# Side-chain replacements in a minibinder against a DinB-like protein

The target was a DinB-like domain-containing protein from Chitinophagaceae.

Target sequence: MKQPYNLVYGDFYKHYVSLVQDKSVRKAIKKNTQDFLQLLDDIPASKIDYAYADGKWTIKQLVQHIIDAERVFSYRALRIARYDETHLAGFDENTWAERTDVSARGWKDMIREFRQLRKSNELMIDDFNIEQLNSTGTASNHPVSVAALCYIMAGHVQHHMNILKERYLSKK

Starting binder: QLDLNEVRKMDMDTTYALMLESRALFKKALADWKASGGSPAAEAILDIQRDNYMGVEDIYFAKFGFR

Predicted starting complex, target first:
């Protein structure tokens, strides 16, 4: 059954929402998790420090960015689903990437961290009723609904999966 | 090949539309390259379309998007 949602999000997220076609946020995020974990398992260990050009993130840095964003988006989803009207801060992903040293992190531990984050977030989202999914709050000075955050979580990962396939892992 | 300095002057909606168009052209060029068995002519087109798409996408997310 299709679930109609109140999708509210700033234009800067429109691309991510557009990448996710499933009408069920629960199905969308679970499929996205499965697809991304499969992609990560397929990345050769010899490529995790690869960047396709100077100044671009390595695969490891890009995956750390995904992990960081997952925590922020799920935090926003939690607070808004609790009808918390606090205006939630944005973050500068480039500054965070510059201040993170992933060189000592184990690749398998990073995959495990994402898997565990998604397991936890999927349980949280599964517990939301339709009123909570339709709740709207404020993040980065823009209105956003919980359902939109769920699509943004899946779409942001899908966007970076496309970048990985097209720019890092493509033979041509 | 796109002039990225001109792309940087575009507003959000125009840049986004160009990004979607550039992606479609890139996907077509990739399919044509595969169908050709990797011919040099198809490869040259693919390289141009990939550079166009990557350039426009990078500009879009730098100016208007979350990364």
């Amino acid at each position: 059954m299709k679930q109609p949602y109140n999708l509210v999000y700033g234009d800067f997220y429109k691309h991510y929402v557009s990448l996710v076609q499933d009408k069920s946020v629960r199905k969308a995020i679970k499929k996205n998790t499965q697809d991304f974990l499969q992609l990560l398992d397929d990345i050769p260990a010899s490529k995790i420090d690869y960047a396709y050009a100077d100044g671009k993130w390595t695969i490891k840095q890009l995956v750390q960015h995904i992990i960081d964003a997952e925590r922020v988006f799920s935090y926003r989803a939690l607070r808004i689903a609790r009808y918390d009207e606090t205006h939630l801060a944005g973050f500068d992903e480039n500054t965070w990437a510059e201040r993170t040293d992933v060189s000592a992190r184990g690749w398998k531990d990073m995959i495990r961290e994402f898997r565990q984050l998604r397991k936890s977030n999927e349980l949280m989202i599964d517990d939301f009723n339709i009123e909570q999914l339709n709740s709207t709050g404020t993040a980065s000075n823009h209105p956003v609904s919980v359902a939109a955050l769920c699509y943004i979580m899946a779409g942001h990962v899908q966007h970076h999966m496309n970048i990985l396939k097209e720019r890092y892992l493509s033979k041509k | 090949q796109l002039d990225l300095n001109e792309v940087r002057k575009m507003d959000m909606d125009t840049t986004y539309a160009l990004m979607l168009e550039s992606r479609a052209l890139f996907k077509k060029a990739l399919a044509d390259w595969k169908a050709s068995g990797g011919s040099p002519a198809a490869e040259a087109i693919l390289d141009i379309q990939r550079d166009n798409y990557m350039g426009v996408e990078d500009i879009y997310f730098a100016k208007f998007g979350f990364r």

All structures and changes in binding described here were predicted by computation, not measured.

## Step 1: Phe61 to Tyr

Changing Phe61 to Tyr, in the binder's third helix, sharply decreased predicted affinity and was rejected. The phenylalanine had rested against target His15, Tyr16 and His159; with tyrosine, the binder could not be placed reliably. Tyrosine adds only a hydroxyl, so this site may lack the room or a hydrogen-bond partner for it.

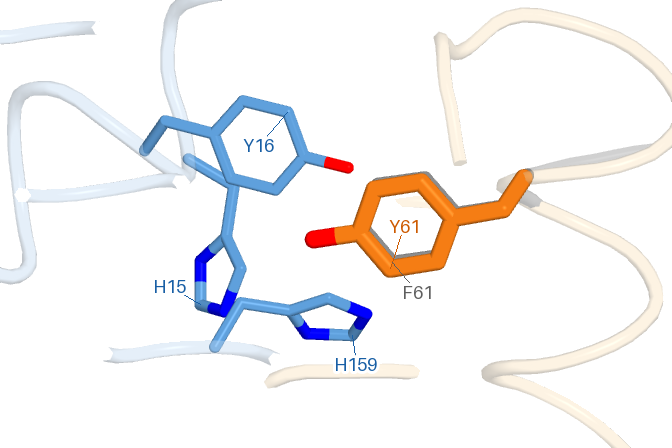
Phe61 to Tyr, with the old side chain in gray, the new in orange, and target His15, Tyr16 and His159 in blue. These views use one predicted model apiece and draw its polar contacts as dashes; the text follows the consensus of the predictions, so the two can differ.

## Step 2: Tyr16 to Arg and Leu46 to Gln

Predicted affinity decreased with binder Tyr16 to Arg in helix 2 and Leu46 to Gln in helix 3, and neither was kept. Arginine hydrogen-bonded to target Ser18 but gave up the ring's packing against Lys14 and His15 and the hydrogen bond to His15. Binder Lys27 also lost its salt bridge to target Glu166. Position 46 only grazed target Lys172 in either form, making the missing ring the likelier cause.

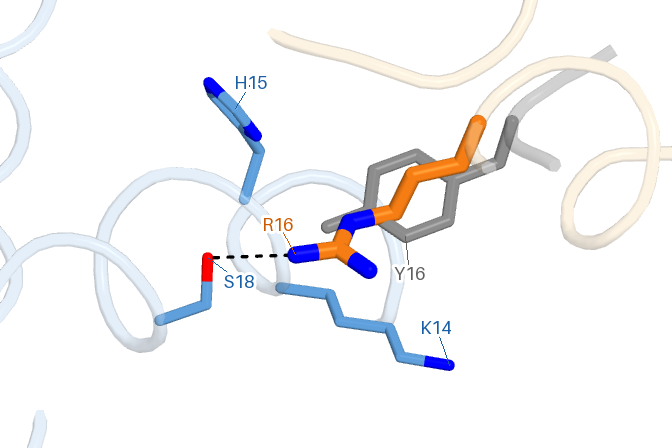
Tyr16 to Arg beside target Lys14, His15 and Ser18.

## Step 3: Tyr60 to Ile

Binder Tyr60 to Ile, in helix 3, brought a large decrease in predicted affinity and was discarded. The tyrosine had only brushed target Asp11 and Lys14, yet no dependable complex emerged without it. Such light contacts do not explain the loss.

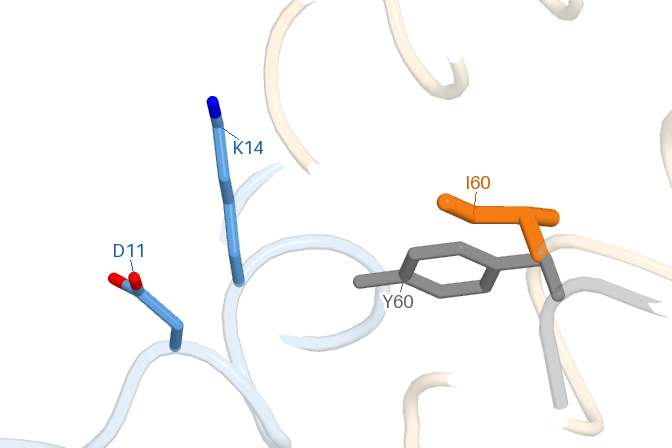
Tyr60 to Ile near target Asp11 and Lys14.

## Step 4: Tyr16 to Trp and Gly65 to Glu

Pairing Tyr16 to Trp with Gly65 to Glu, in the binder's terminal loop, decreased predicted affinity, so the working design stood. Tryptophan preserved the contacts with target Lys14 and His15. Glutamate found no lasting partner where glycine had skimmed target Phe12. Binder Phe64 gained packing on that ring, while binder Met12 left target Asp11. The loop may need glycine's flexibility, but neither replacement was tested alone.

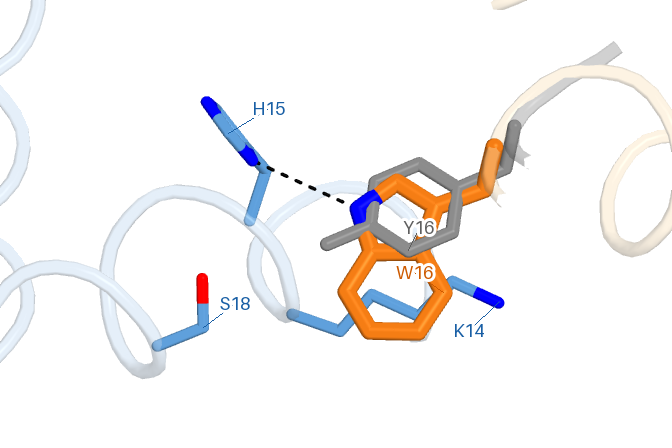
Tyr16 to Trp with target Lys14, His15 and Ser18.

## Step 5: Arg50 to Lys and Phe61 to Arg

Two replacements in binder helix 3, Arg50 to Lys and Phe61 to Arg, greatly decreased predicted affinity and were dropped. Arg50 had lain against target Lys172, and Phe61 among the rings of target His15, Tyr16 and His159. The variant had no trustworthy placement. Together with step 1, this suggests that position 61 tolerates polar groups poorly, although Lys50 may have contributed.

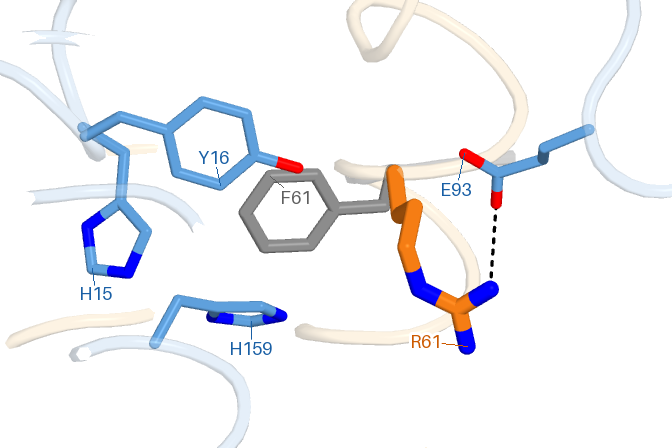
Phe61 to Arg among target His15, Tyr16, Glu93 and His159.

## Step 6: Glu57 to Arg

Predicted affinity decreased steeply with Glu57 to Arg in binder helix 3, so glutamate stayed. It had formed a salt bridge with target Arg167, and reversing its charge left the binding arrangement uncertain. An attraction had probably become a repulsion between two arginines.

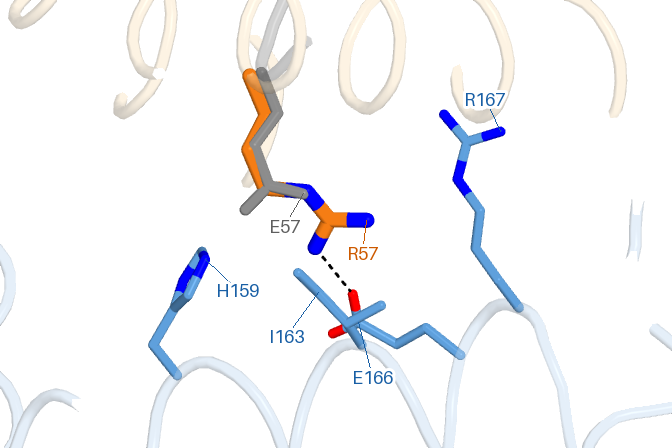
Glu57 to Arg near target His159, Ile163, Glu166 and Arg167.

## Step 7: Tyr60 to Arg

Binder Tyr60 to Arg was rejected after a large decrease in predicted affinity. Arginine might in principle have paired with nearby target Asp11, but target Lys14 was also close, and no reliable complex resulted. Since both a branched hydrophobic residue and a charged one fared badly, tyrosine's shape may matter here.

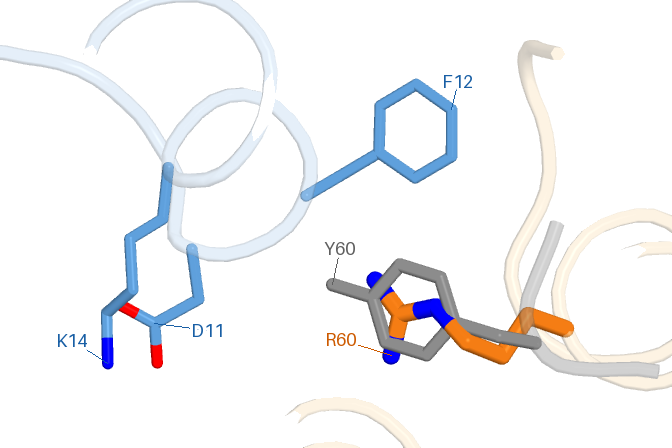
Tyr60 to Arg beside target Asp11, Phe12 and Lys14.

## Step 8: Lys27 to Glu

Lys27 to Glu, in binder helix 2, increased predicted affinity and entered the working design. Lysine had formed a salt bridge with target Glu166, whereas glutamate made no persistent target contact. The contacts do not explain the gain, though the bridge may have been dispensable because binder Arg23 also paired with Glu166.

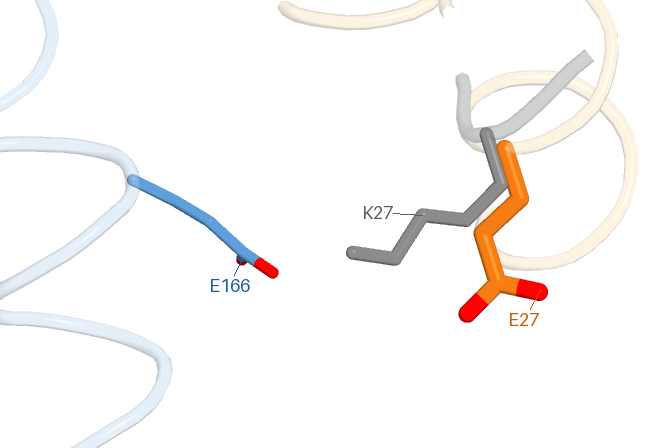
Lys27 to Glu with target Glu166.

## Step 9: Phe61 to Met and Arg67 to Lys

Predicted affinity increased with Phe61 to Met and, at the binder's C-terminus, Arg67 to Lys. Both were carried forward.

Methionine kept the packing on target His15 and His159 and exchanged target Tyr16 for Phe12. Being nonpolar and flexible, it can adapt to surrounding rings. Arg67 had used its backbone to hydrogen-bond with target His65, Glu93, His156 and His160. Lys67 instead made a backbone hydrogen bond to target Arg76, a salt bridge to Glu93 and a hydrogen bond to target Tyr16, while lying against residues including Phe73 and Phe91. A hydrocarbon stem with a charged tip plausibly suits this aromatic and acidic patch, but either replacement could have supplied the gain.

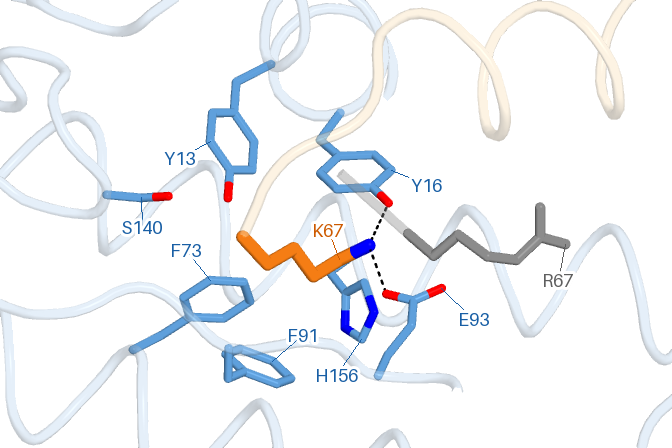
Arg67 to Lys, with the old binder overlaid on the new pose, among target Tyr16, Phe73, Phe91 and Glu93.

## Step 10: Glu27 to Phe and Phe66 to Arg

Binder Glu27 to Phe and the loop replacement Phe66 to Arg together increased predicted affinity and joined the working design. Phe27 settled against target Glu166, a contact that binder Phe26 lost. Phe66 had packed against target Gly10, Phe12, Tyr13 and His142, whereas arginine only skirted Tyr13 and Ser140. Elsewhere, binder Trp33 and Leu46 gained packing on target Lys172, and binder Tyr16 hydrogen-bonded to target Ser18. Better seating of the helices may have outweighed the lost loop contacts, though the credit cannot be divided.

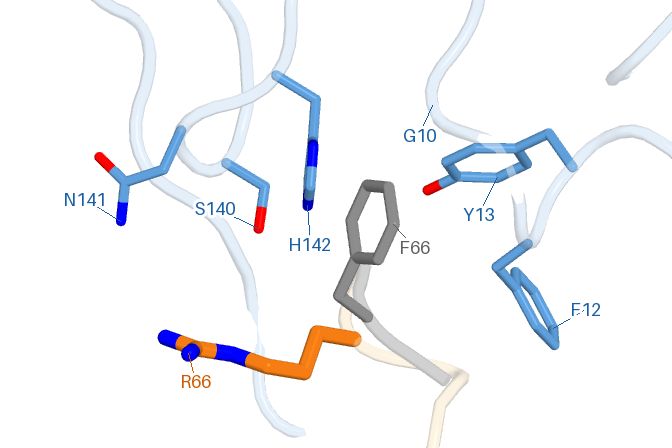
Phe66 to Arg near target Gly10, Phe12, Tyr13, Ser140 and His142.

## Step 11: Met54 to Tyr and Lys67 to Tyr

A large decrease in predicted affinity followed binder Met54 to Tyr, in helix 3, with Lys67 to Tyr; neither was retained. Tyr54 stayed against target Arg167 and hydrogen-bonded to the Glu166 backbone, but lost methionine's contact with target Tyr52. Tyr67 touched more of the target's aromatic patch but could not form the Glu93 salt bridge. The bridge from binder Asp47 to target Lys172 also vanished. Extra packing apparently did not repay these losses.

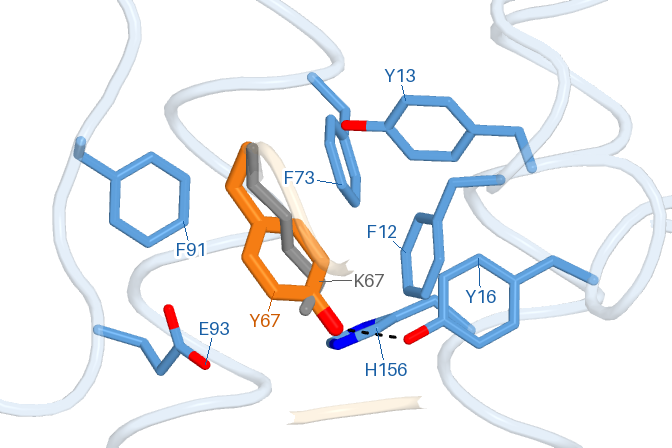
Lys67 to Tyr among target Phe12, Tyr13, Tyr16, Phe73, Phe91 and Glu93.

## Step 12: Phe64 to Gln and Lys67 to Met

With Phe64 to Gln, late in binder helix 3, and Lys67 to Met, predicted affinity decreased markedly, and the pair was set aside. Gln64 engaged target Phe12 more closely than phenylalanine had, adding a hydrogen bond to its backbone, but binder Tyr60 lost its own bond there and Met12 lost its packing. Met67 lay against target Phe73 and Phe91 without lysine's polar links to target Tyr16 and Glu93. Either disturbance could have been responsible.

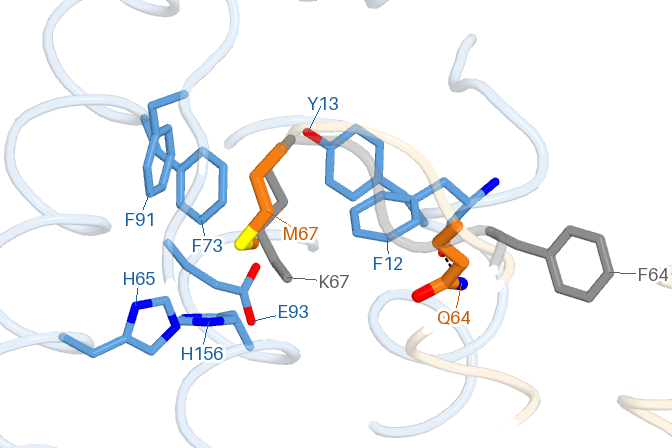
Lys67 to Met and Phe64 to Gln with target Phe12, Phe73, Phe91 and Glu93.

## Step 13: Met12 to Gln and Trp33 to Glu

Met12 to Gln and Trp33 to Glu, both in binder helix 2, strongly decreased predicted affinity and were rejected. Met12 had covered target Asp11 and Phe12, and Trp33 had leaned on target Lys172. The variant could not be positioned with confidence, perhaps because polar groups had replaced hydrophobic supports at both ends of the helix.

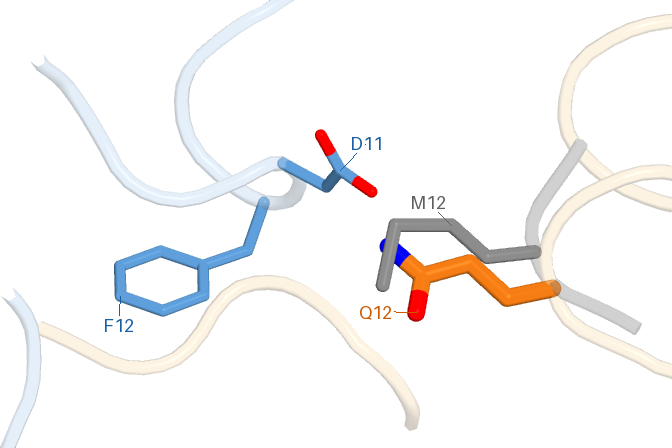
Met12 to Gln beside target Asp11 and Phe12.

## Step 14: Lys67 to Thr

On its own, binder Lys67 to Thr decreased predicted affinity, so lysine remained. Threonine kept the backbone bond to target Arg76 and packed against Phe73 and Phe91, but offered Glu93 a hydrogen bond in place of a salt bridge and lost target Tyr16. Binder Tyr60 and Met61 also parted from target Phe12. Threonine probably lacked the charge and reach this site favors.

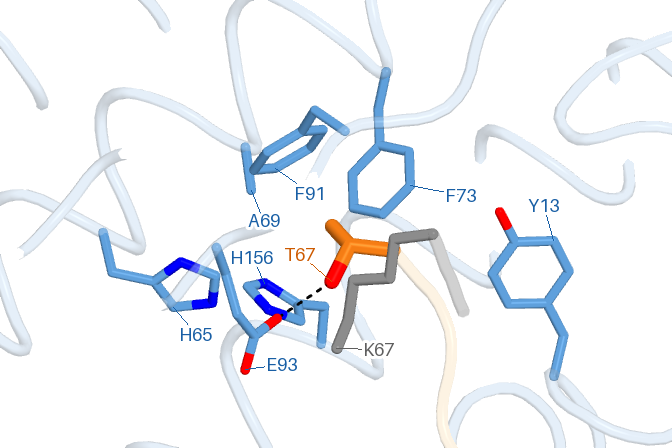
Lys67 to Thr near target Tyr13, Phe73, Phe91 and Glu93.

## Step 15: Arg23 to Val and Arg66 to Tyr

Combining Arg23 to Val in binder helix 2 with Arg66 to Tyr decreased predicted affinity sharply, leaving the working design unchanged. Valine lost the salt bridge to target Glu166, and binder Phe27 also left that residue. Tyr66 recovered the packing that Phe66 once made on target Gly10, Phe12, Tyr13 and His142. As in step 10, the helix contacts seemed to count for more than a ring at position 66, although neither step isolated this.

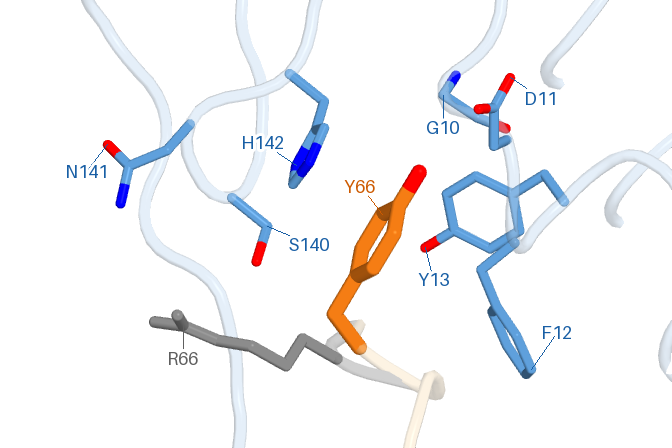
Arg66 to Tyr with target Gly10, Phe12, Tyr13 and His142.

## Step 16: Asp58 to Glu and Phe64 to His

Predicted affinity decreased greatly with Asp58 to Glu and Phe64 to His in binder helix 3, and both were discarded. Glu58 retained the salt bridges to target Lys56 and Arg167, and His64 packed more closely on target Phe12. However, the binder shifted, and its Met12 came away from target Asp11 and Phe12. Accommodating a longer acid or a more polar ring may have displaced it.

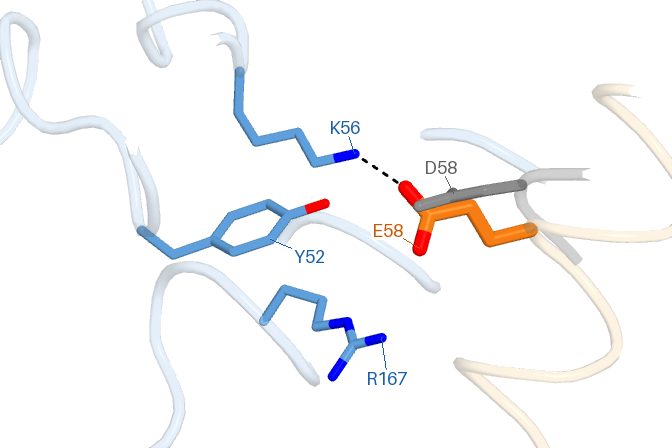
Asp58 to Glu beside target Tyr52, Lys56 and Arg167.

## Step 17: Lys67 to Gln

Binder Lys67 to Gln gave a decrease in predicted affinity and was not adopted. Glutamine hydrogen-bonded to target Tyr13, Tyr16 and Glu93 and kept the Arg76 and Phe91 contacts. Being neutral, it could not form the Glu93 salt bridge, which again suggests that charge mattered, although binder Asp47 also lost its bridge to target Lys172.

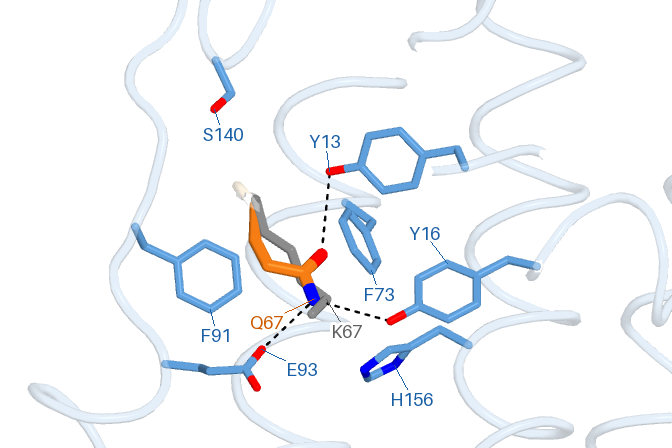
Lys67 to Gln among target Tyr13, Tyr16, Phe91 and Glu93.

## Step 18: Asp58 to Asn and Tyr60 to Phe

Binder Asp58 to Asn with Tyr60 to Phe produced a large decrease in predicted affinity and was rejected. No reliable complex was obtained. Asparagine removed the charge that had paired with target Lys56 and Arg167, and phenylalanine removed the hydroxyl that had bonded to the backbone of target Phe12. Either loss could explain the result.

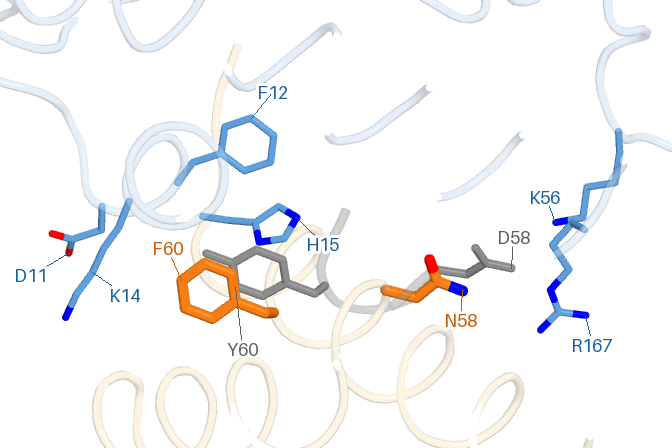
Tyr60 to Phe and Asp58 to Asn with target Asp11, Phe12, Lys56 and Arg167.

## The resulting design

The best design came from step 10, with a large increase in predicted affinity over the start. Its net replacements were Lys27 to Phe (by way of Glu), Phe61 to Met, Phe66 to Arg and Arg67 to Lys.

Final binder: QLDLNEVRKMDMDTTYALMLESRALFFKALADWKASGGSPAAEAILDIQRDNYMGVEDIYMAKFGRK

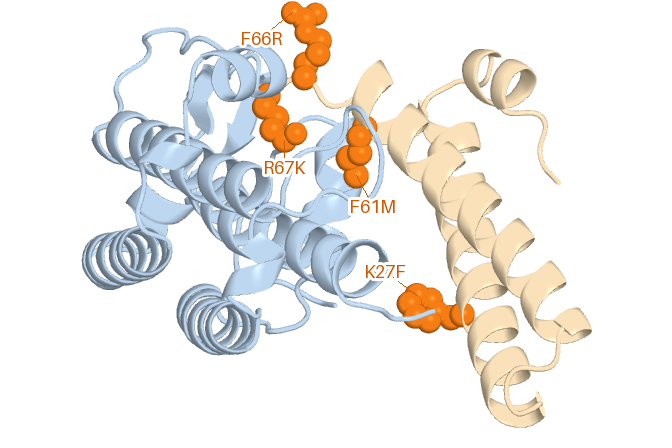
The whole final complex, with the target in pale blue, the binder in pale orange and side chains that differ from the start as orange spheres.

## What this target wants from a binder

The predictions favored matched charges: binder Glu57 and Asp58 facing target Arg167, Asp58 also reaching Lys56, and binder Arg23 facing Glu166. Of these, only Glu57 was tested alone. Binder Glu43 and Asp47 paired with target Lys172 but were never varied. Binder position 67 did best with lysine, which lay along the target's aromatic rings and reached Glu93.

Around these charges, the favored designs had a nonpolar side chain at binder position 61 against target His15 and His159, with tyrosines at 60, beside target Phe12, and at 16, over target Lys14 and His15. Binder Met12, Phe27, Trp33 and Met54 supplied further packing, though the evidence for these and for position 16 came from paired replacements.

The predictions disfavored polar groups at 61, a positive charge at 57, neutral residues at 67 and every replacement tried for Tyr60. They also gave no reward for added contacts at 64, 66 or 67 when salt bridges or helix packing were lost along the way.